User: Which surface of the target does this antibody Fv cover? The target is a bacterial hydrogenase formation chaperone of the HypC/HybG/HupF family.

Target: MCLAIPGKIIETFDENGLKMGKIDYSGSVSKACLAYVPEADVGQYVIVHAGFAISVLDEEEAQKSLEAWDEITDKLREEGYEVENEPLSDKKKREQDQK

Starting design: VH: EVQLVESGGGLVQPGGSLRLSCAASGFTFSDYAMNWVRQAPGKGLEWVGEIFPKAYLYTTHYAESVKGRFTISRDDSKNSLYLQMNSLKTEDTAVYYCARSVYTESGYHTVPTGFDPWGQGTTVTVSS VL: DIVMTQTPLSLSVTPGQPASISCKSSQSLEMGDEDTYLNWVLQKPGQSPQRLIYEASNRASGVPDRFSGSGSGTDFTLKISRVEAEDVGVYYCMQNLGLSTFGQGTKLEIK

A model of the two together, with the target as the first chain:
């Protein structure tokens, strides 16, 4: 099971009435909607699912999650797997209605 | 066959507590966000809350009407979803459904596309 | 919360005739140009709700082609080209852009 990597909000902006954020995942940047977490600001960490930030982590929570992520990726690299920094929901295909 | 079965409904007094269960089968339960939706007698559907997979730290969200009183949890080893209802009010009287979130891949991102399947529901009656 | 408003709340339709249900949201249900976070749900009498239409216009598996969805932005429509007896029930629109919310429901009856 893959743990979602926390992303750091580096910018917020409005797009068509929706609060959006630029999210930095240790060098990889992508957009996410902040509608679930309207209180979130630049510098805070979020967990992203399907293009939406679904929770805000405090500094301690974010550090623990990043350490867990680093531990998992280190084990995978030791076993010869390639590891990429991207939101979990973008990497893993969900079971679909079309099936 | 993908299946969800709710249980634990019953009669309870206002101020009381009740715990509902939803047993899942036919799919990898641990990969899916799960929801509770309720329907008061003769009324429409009302979303109650959701819980995300372990990969998303079991994040939960709740409708304002139940926030602080209801708690959603899951046990992935038992393929089970739970709803702990505390400080129950007569307004909480309803049939409670569990429902699985579903998604469609749209090129380079994933889109939530509603709930499928739904369980058959369990009835909670809050009455003096 | 995103408010979903359905009209009409009740329909009585002669078999074989068309039916149309409107759903309006309090804000746009589109994020970008391609994705629409609007779904339709049907609850037949005595049954659990079932998925009918997703992303405004896509029929769920097993849904007859007499059902069609359309719309964009804040205005959406569900149409049944020829109503059959098995179509009776309550139709809900539902959004997944934010915390999920449902319309009030539209009860479809045969007269």
């Amino acid at each position: 099971m893959c743990l979602a990597i926390p992303g750091k909000i580096i910018e917020t902006f409005d797009e068509n009435g929706l609060k959006m954020g630029k999210i930095d995942y240790s060098g990889s940047v992508s957009k996410a909607c902040l509608a679930y977490v309207p209180e979130a600001d630049v510098g805070q960490y979020v967990i992203v699912h399907a293009g939406f930030a679904i929770s805000v982590l405090d500094e301690e929570e974010a550090q623990k999650s990043l350490e867990a992520w680093d531990e998992i990726t280190d084990k995978l690299r030791e076993e010869g797997y390639e590891v990429e920094n991207e939101p979990l929901s973008d990497k893993k295909k969900r079971e679909q209605d079309q099936k | 066959e993908v299946q969800l079965v709710e249980s634990g409904g019953g009669l309870v007094q206002p101020g009381g507590s009740l715990r509902l269960s939803c047993a899942a089968s036919g799919f990898t339960f641990s990969d899916y966000a799960m929801n509770w939706v309720r329907q008061a007698p003769g009324k429409g559907l009302e979303w109650v809350g959701e819980i995300f997979p372990k990969a998303y730290l079991y994040t939960t969200h709740y409708a304002e009407s139940v926030k602080g009183r209801f708690t959603i949890s899951r046990d992935d080893s038992k393929n089970s979803l739970y709803l702990q209802m505390n400080s129950l009010k007569t307004e909480d009287t309803a049939v409670y459904y569990c429902a699985r979130s579903v998604y469609t891949e749209s090129g380079y991102h994933t889109v939530p596309t509603g709930f499928d399947p739904w369980g058959q529901g369990t009835t909670v009656t809050v009455s003096s | 919360d995103i408010v979903m408003t359905q009209t009409p709340l009740s329909l009585s339709v002669t078999p074989g005739q068309p039916a149309s249900i409107s759903c309006k949201s309090s804000q746009s249900l589109e994020m970008g140009d391609e994705d629409t976070y609007l779904n339709w749900v049907l609850q037949k009498p005595g049954q659990s709700p079932q998925r009918l239409i997703y992303e405004a216009s896509n029929r769920a598996s097993g849904v007859p082609d007499r059902f069609s969805g359309s719309g964009s932005g804040t205005d959406f429509t569900l149409k049944i080209s020829r109503v059959e007896a098995e179509d009776v029930g309550v139709y809900y629109c539902m959004q997944n852009l934010g915390l999920s919310t449902f319309g009030q429901g539209t009860k479809l009856e045969i007269k």

Model: It covers a largely hydrophobic patch around L18, Y36, H49, F52 and I54, plus the target's N-terminus. Unprefixed residues are the target's, while H: and L: mark the antibody's heavy and light chains, each numbered sequentially. CDR-H2 lies over H49 and I54, CDR-H3 reaches A50, and the light chain gathers around L18, F52 and Y36. All structures and outcomes here are computed predictions, and none comes from an experiment.

User: The first round is H:G107E, at a CDR-H3 glycine with no steady target contact. Is complex formation favoured or disfavoured?

Model: Neither, in the prediction, so the starting design stays. The pose shifts, but the glutamate finds no lasting partner either.

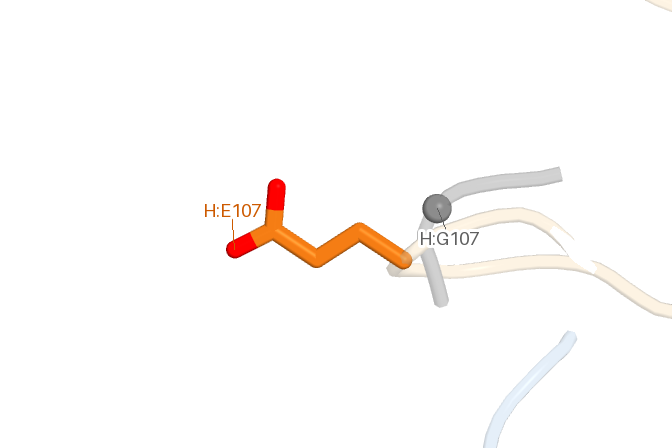
H:G107E, with the old binder laid onto the new pose, the old residue gray and the new orange; target residues, blue in close-ups, are too distant to appear. Throughout, dashed lines are the polar contacts of just the one model drawn; the description keeps to bonds found in a majority of the models.

User: Consider H:K54A, at a CDR-H2 lysine resting against M1. Does it raise, lower or preserve binding?

Model: It preserves predicted binding and is not carried forward. Alanine loses the M1 contact, which suggests that the lysine gains little from it.

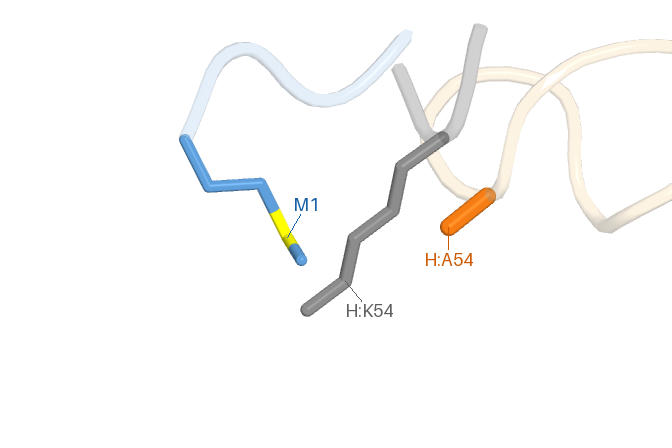
H:K54A beside target M1.

User: H:K54 stays, then. In CDR-L3, L:L99 lies against Y36. Would L:L99P be worth keeping?

Model: Yes, predicted binding improves, making this the best design so far. Proline still meets Y36, while H:E50 gains a hydrogen bond to Y36 and H:T59 reaches S55. Some heavy-chain packing on I47, V48 and I54 is lost. The benefit may come from this resettling more than from anything unique to proline.

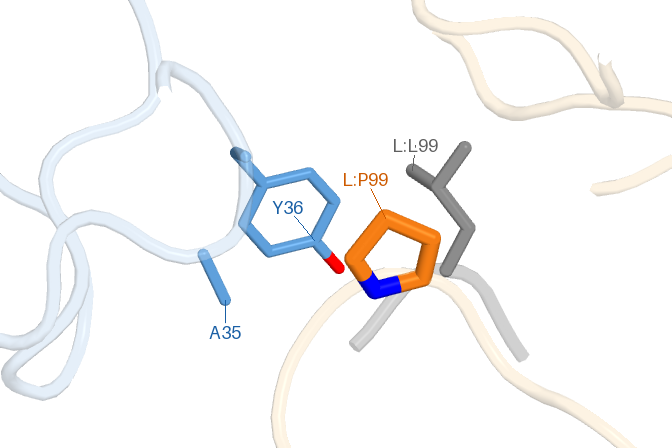
L:L99P with target A35 and Y36.

User: H:T59 in CDR-H2 now touches I54 and S55. Does H:T59Y impair binding?

Model: Yes, modelled binding is impaired, so threonine stays. Tyrosine keeps S55 and reaches L57 but gives up I54. The ring is probably too bulky to sit where the short, branched threonine does.

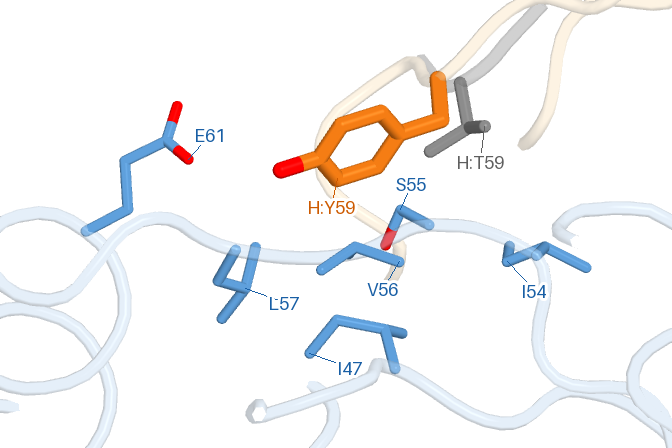
H:T59Y among target I47, I54, S55 and L57.

User: Can you tell me whether H:T59F, replacing that same threonine on I54 and S55, damages the interface?

Model: Yes, binding is predicted to suffer badly, and the mutation is dropped. Phenylalanine also trades I54 for L57, again pointing to a poor fit for aromatic rings. The contacts do not explain why it fares worse than tyrosine.

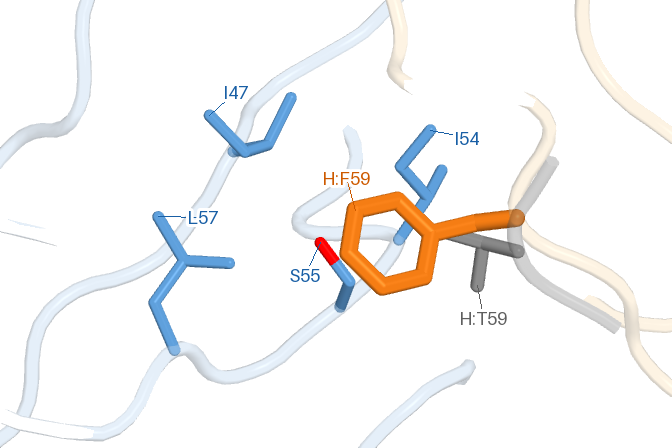
H:T59F among target I47, I54, S55 and L57.

User: In the best design so far, H:K54 only grazes M1 and L3. Is the H:K54R variant a weaker or stronger partner?

Model: Stronger, the prediction suggests, and it becomes the best design so far. Arginine settles against M1, perhaps because its broad guanidinium group offers more packing surface. Since alanine is tolerated earlier, positive charge alone seems an unlikely explanation.

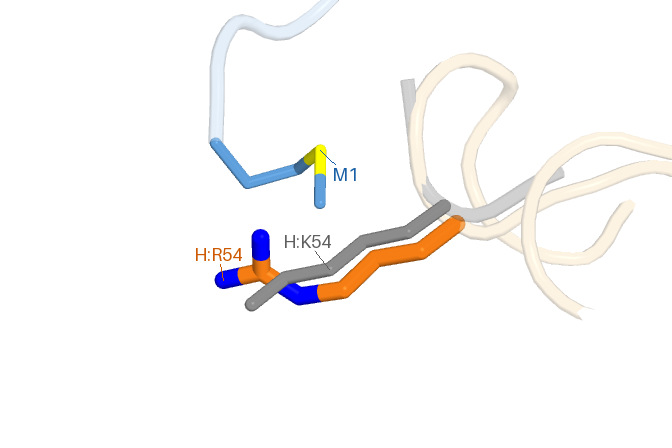
H:K54R beside target M1.

User: The next round pairs L:G32E in CDR-L1 with L:G98P in CDR-L3. These glycines make backbone hydrogen bonds to E15 and Y36, respectively. Is complex formation favoured or disfavoured?

Model: Neither, as computed, so both glycines stay. The glutamate keeps the backbone bond and forms a salt bridge with K31, but lies against the like-charged E15. The proline contacts A35, Y36 and F52 but lacks the hydrogen bond, having no amide hydrogen to donate. Nearby, L:E30 gains a backbone bond to N16, while L:P99 loses A35 and Y36. Gains and losses plausibly cancel.

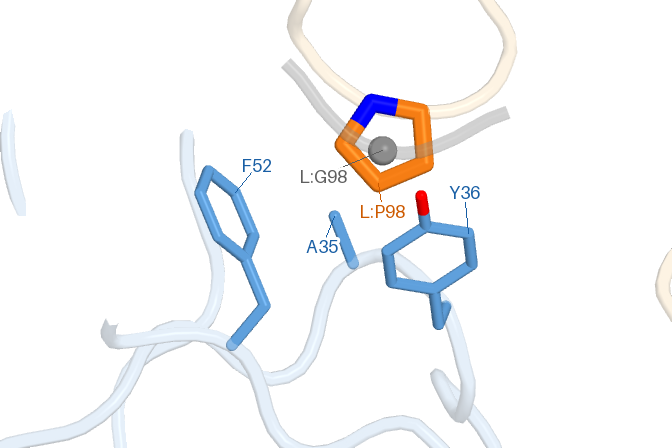
L:G98P with target A35, Y36 and F52.

User: Consider H:F52Y with L:Y37N. The CDR-H2 phenylalanine touches Y36, H49 and I54, and the CDR-L1 tyrosine leans on the target's F52. Does the pair raise, lower or preserve binding?

Model: It lowers predicted binding and is set aside. H:Y52 holds H49 and I54 but loses Y36, and L:N37 hardly reaches F52. A hydrogen bond from H:Y56 to H49 and the L:P99 contact with A35 also go, although H:L57 gains I47 and H:H61 gains I54. Thinner aromatic packing is a likely cause, but neither mutation can be blamed alone.

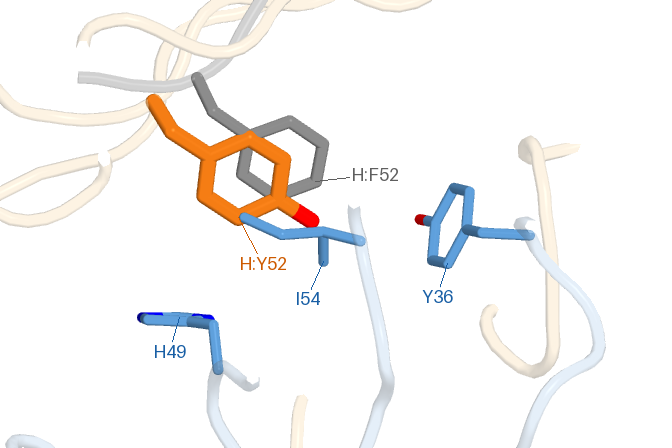
H:F52Y with target Y36, H49 and I54.

User: L:D33 in CDR-L1 forms a salt bridge with K93. If L:D33E were adopted, would it be worth keeping?

Model: Not especially; computed binding barely changes, and aspartate stays. The longer glutamate has no steady contact, so that bridge probably contributes little, as is common for ion pairs exposed to water.

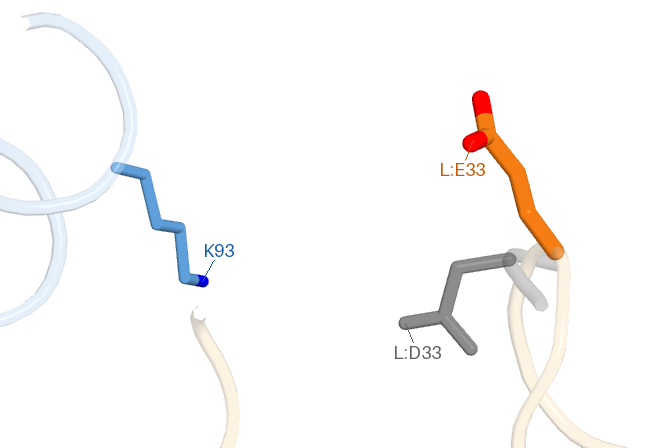
L:D33E near target K93.

User: H:Y108 in CDR-H3 rests on K92 and Q96, and L:G32 has its backbone bond to E15. Do H:Y108D and L:G32N together impair binding?

Model: No, they improve predicted binding, and both enter the best design so far. Yet the aspartate makes no steady contact, and the asparagine only brushes E15 and K31. Added negative charge might suit the target's lysine-rich C-terminal stretch, but the contacts do not explain the gain, and neither mutation is tested alone.

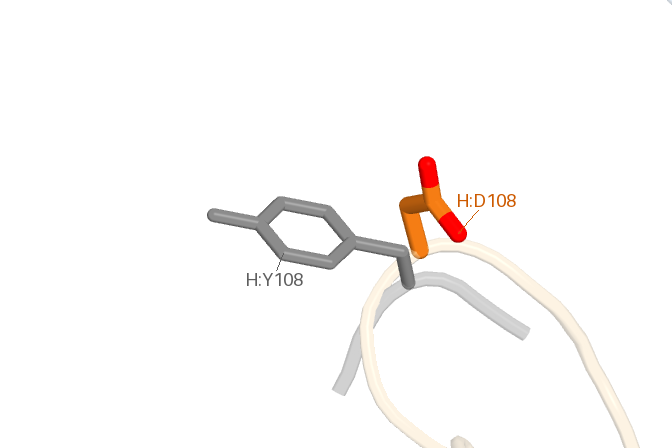
H:Y108D, with the old binder laid onto the new pose and no target residue near enough to draw.

User: H:A55 in CDR-H2 makes a backbone-to-backbone hydrogen bond with A4. Can you tell me whether H:A55S damages the interface?

Model: No, binding is expected to hold, though alanine stays. Serine makes the same bond, which runs through the main chain and apparently accommodates either small side chain.

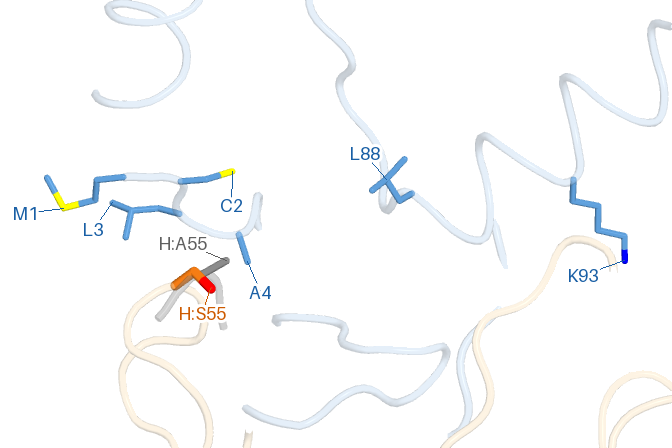
H:A55S with target M1, C2, L3, A4, L88 and K93.

User: L:E30 in CDR-L1 lightly touches N16 and L18. Is the L:E30V variant a weaker or stronger partner?

Model: Apparently neither, in the model, so it is not adopted. Valine makes no lasting contact, and the L:G98 backbone bond to Y36 is lost as well. This side chain seems peripheral, and that bond may be dispensable by itself.

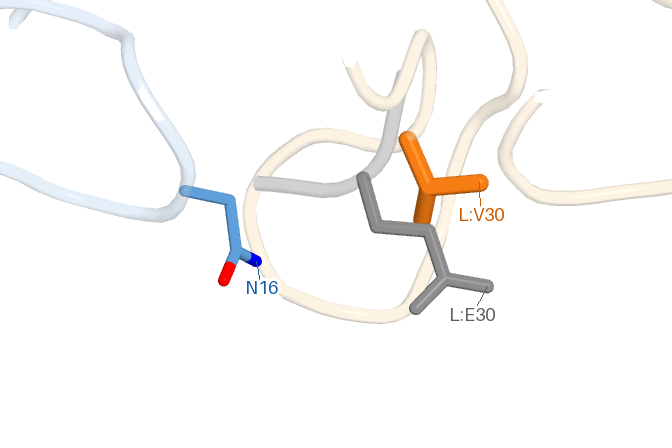
L:E30V near target N16.

User: This round combines H:P112S in CDR-H3 with L:L97Y in CDR-L3. Both original residues press on the target's F52, and the leucine also meets L18. Is complex formation favoured or disfavoured?

Model: Strongly disfavoured in the prediction, so neither is kept. Serine loses touch with the target. Tyrosine retains L18 and F52 and adds C33, but L:M31 loses M20 and C33, and the L:G98 bond to Y36 disappears. The larger ring may displace L:M31 while serine uncovers part of F52, though their shares cannot be separated.

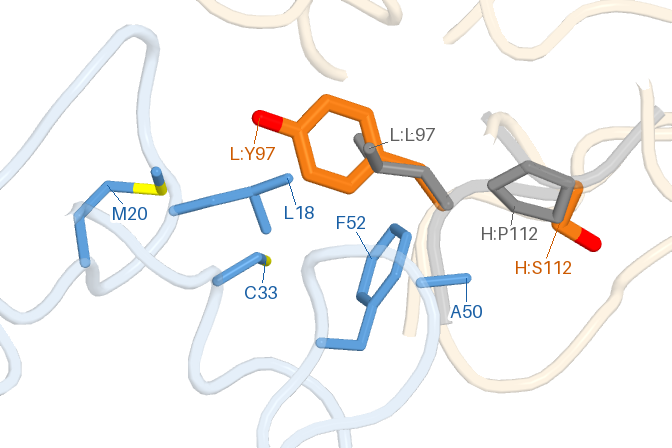
L:L97Y and H:P112S with target L18, M20, C33, A50 and F52.

User: Consider H:E105D, at a CDR-H3 glutamate that forms a salt bridge with R94. Does it raise, lower or preserve binding?

Model: It preserves modelled binding, and glutamate stays. Aspartate keeps the bridge and also lies against R94. The flexible arginine can probably meet an acid of either length.

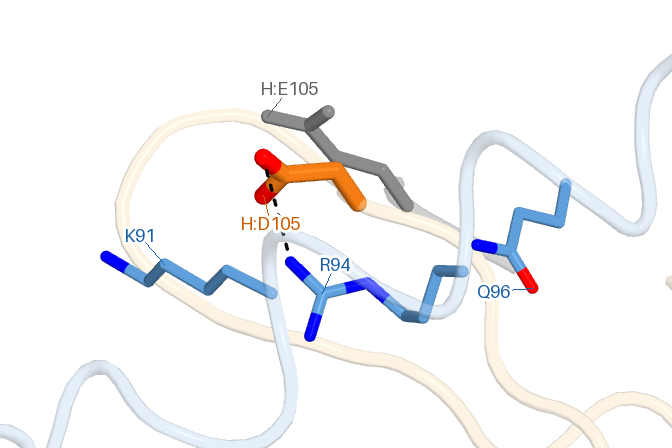
H:E105D with target K91, R94 and Q96.

User: L:P99 sits against A35 and Y36. Would L:P99M be worth keeping?

Model: Not especially; predicted binding hardly moves, so proline remains. Methionine loses A35 but still covers Y36, which suggests that a flexible nonpolar side chain can do much the same job.

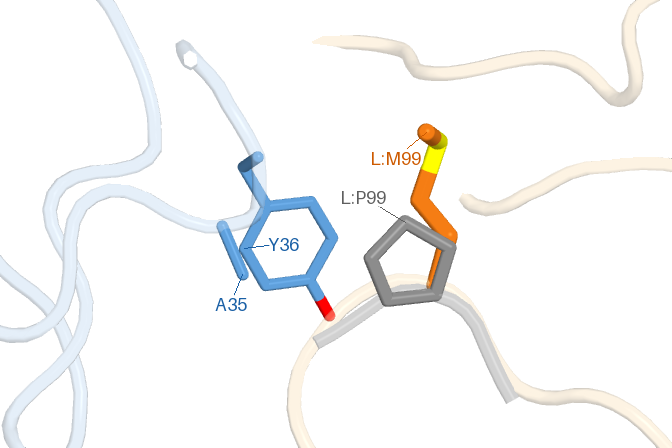
L:P99M with target A35 and Y36.

User: Does H:P112A with L:P99N impair binding? The first proline touches the target's F52, and the second A35 and Y36.

Model: Yes, computed binding is impaired, and both prolines stay. Alanine has no steady contact, and asparagine only skims Y36. The pose shifts, with H:F52 losing Y36 and H:T59 losing S55, while H:H61 gains I54. Reduced nonpolar cover on the target's F52 and Y36 may be responsible, but either mutation could dominate.

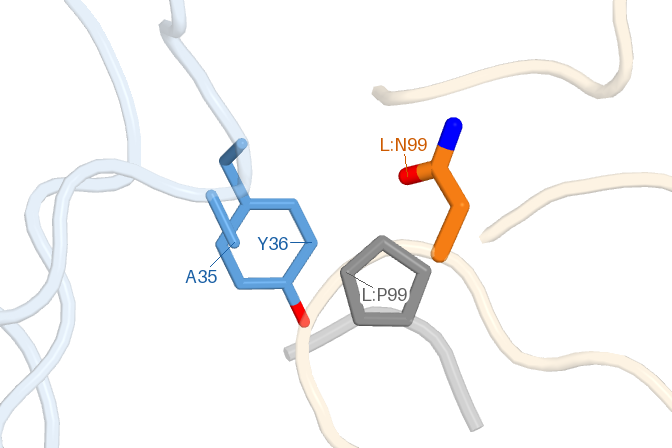
L:P99N with target A35 and Y36.

User: Can you tell me whether L:P99W, replacing that proline on A35 and Y36, damages the interface?

Model: Yes, binding is predicted to suffer, so it is dropped. Tryptophan touches Y36 but not A35, and again H:F52 loses Y36 as H:H61 gains I54. Since methionine gives up A35 without penalty, the likelier problem is a bulky ring disturbing how the two chains meet around Y36.

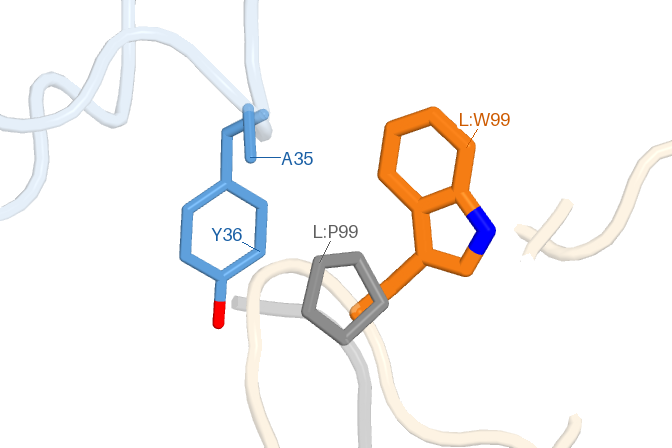
L:P99W with target A35 and Y36.

User: L:P99L restores the starting leucine in place of the proline on A35 and Y36. Is that variant a weaker or stronger partner?

Model: Apparently neither, by the prediction, so proline stays. Leucine contacts only Y36, as methionine does. Proline's earlier advantage does not reappear here. It may depend on the mutations adopted since, but the contacts do not settle that.

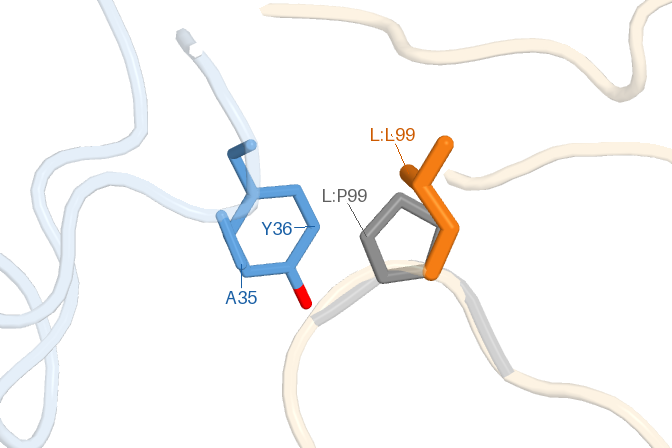
L:P99L with target A35 and Y36.

User: Which design is best overall, and what does this target want from a binder?

Model: The best carries H:K54R, H:Y108D, L:G32N and L:L99P. It is predicted to bind far better than the starting design, with moderate confidence in the modelled interface.

Final design: VH: EVQLVESGGGLVQPGGSLRLSCAASGFTFSDYAMNWVRQAPGKGLEWVGEIFPRAYLYTTHYAESVKGRFTISRDDSKNSLYLQMNSLKTEDTAVYYCARSVYTESGDHTVPTGFDPWGQGTTVTVSS VL: DIVMTQTPLSLSVTPGQPASISCKSSQSLEMNDEDTYLNWVLQKPGQSPQRLIYEASNRASGVPDRFSGSGSGTDFTLKISRVEAEDVGVYYCMQNLGPSTFGQGTKLEIK

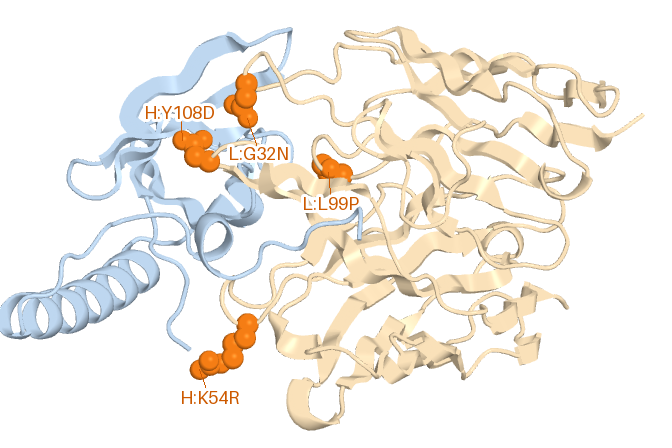
The whole final complex, with the target pale blue, the binder pale orange and the side chains that differ from the start as orange spheres.

The predictions favour close nonpolar packing around the target's F52 and Y36. F52 is enclosed by L:M31, L:Y37, L:L97 and H:P112, and changes to the last three fare poorly, though only paired mutations test them. Y36 takes a hydrogen bond from H:E50 and packing from H:F52, the framework residue H:H61 and L:P99, where leucine or methionine also serves.

In CDR-H2, the favoured arrangement has aromatics at H:F52 and H:Y56 over H49 and I54, a small residue at H:A55 bonding through its backbone to A4, arginine at H:R54 and compact threonine at H:T59. The charged rim is more forgiving: either acid suits H:E105 opposite R94, and H:D108 with L:N32 helps as a pair for unclear reasons.

The predictions argue against aromatic rings at H:T59, tryptophan at L:P99, and combinations that thin or crowd the packing around the target's F52 and Y36.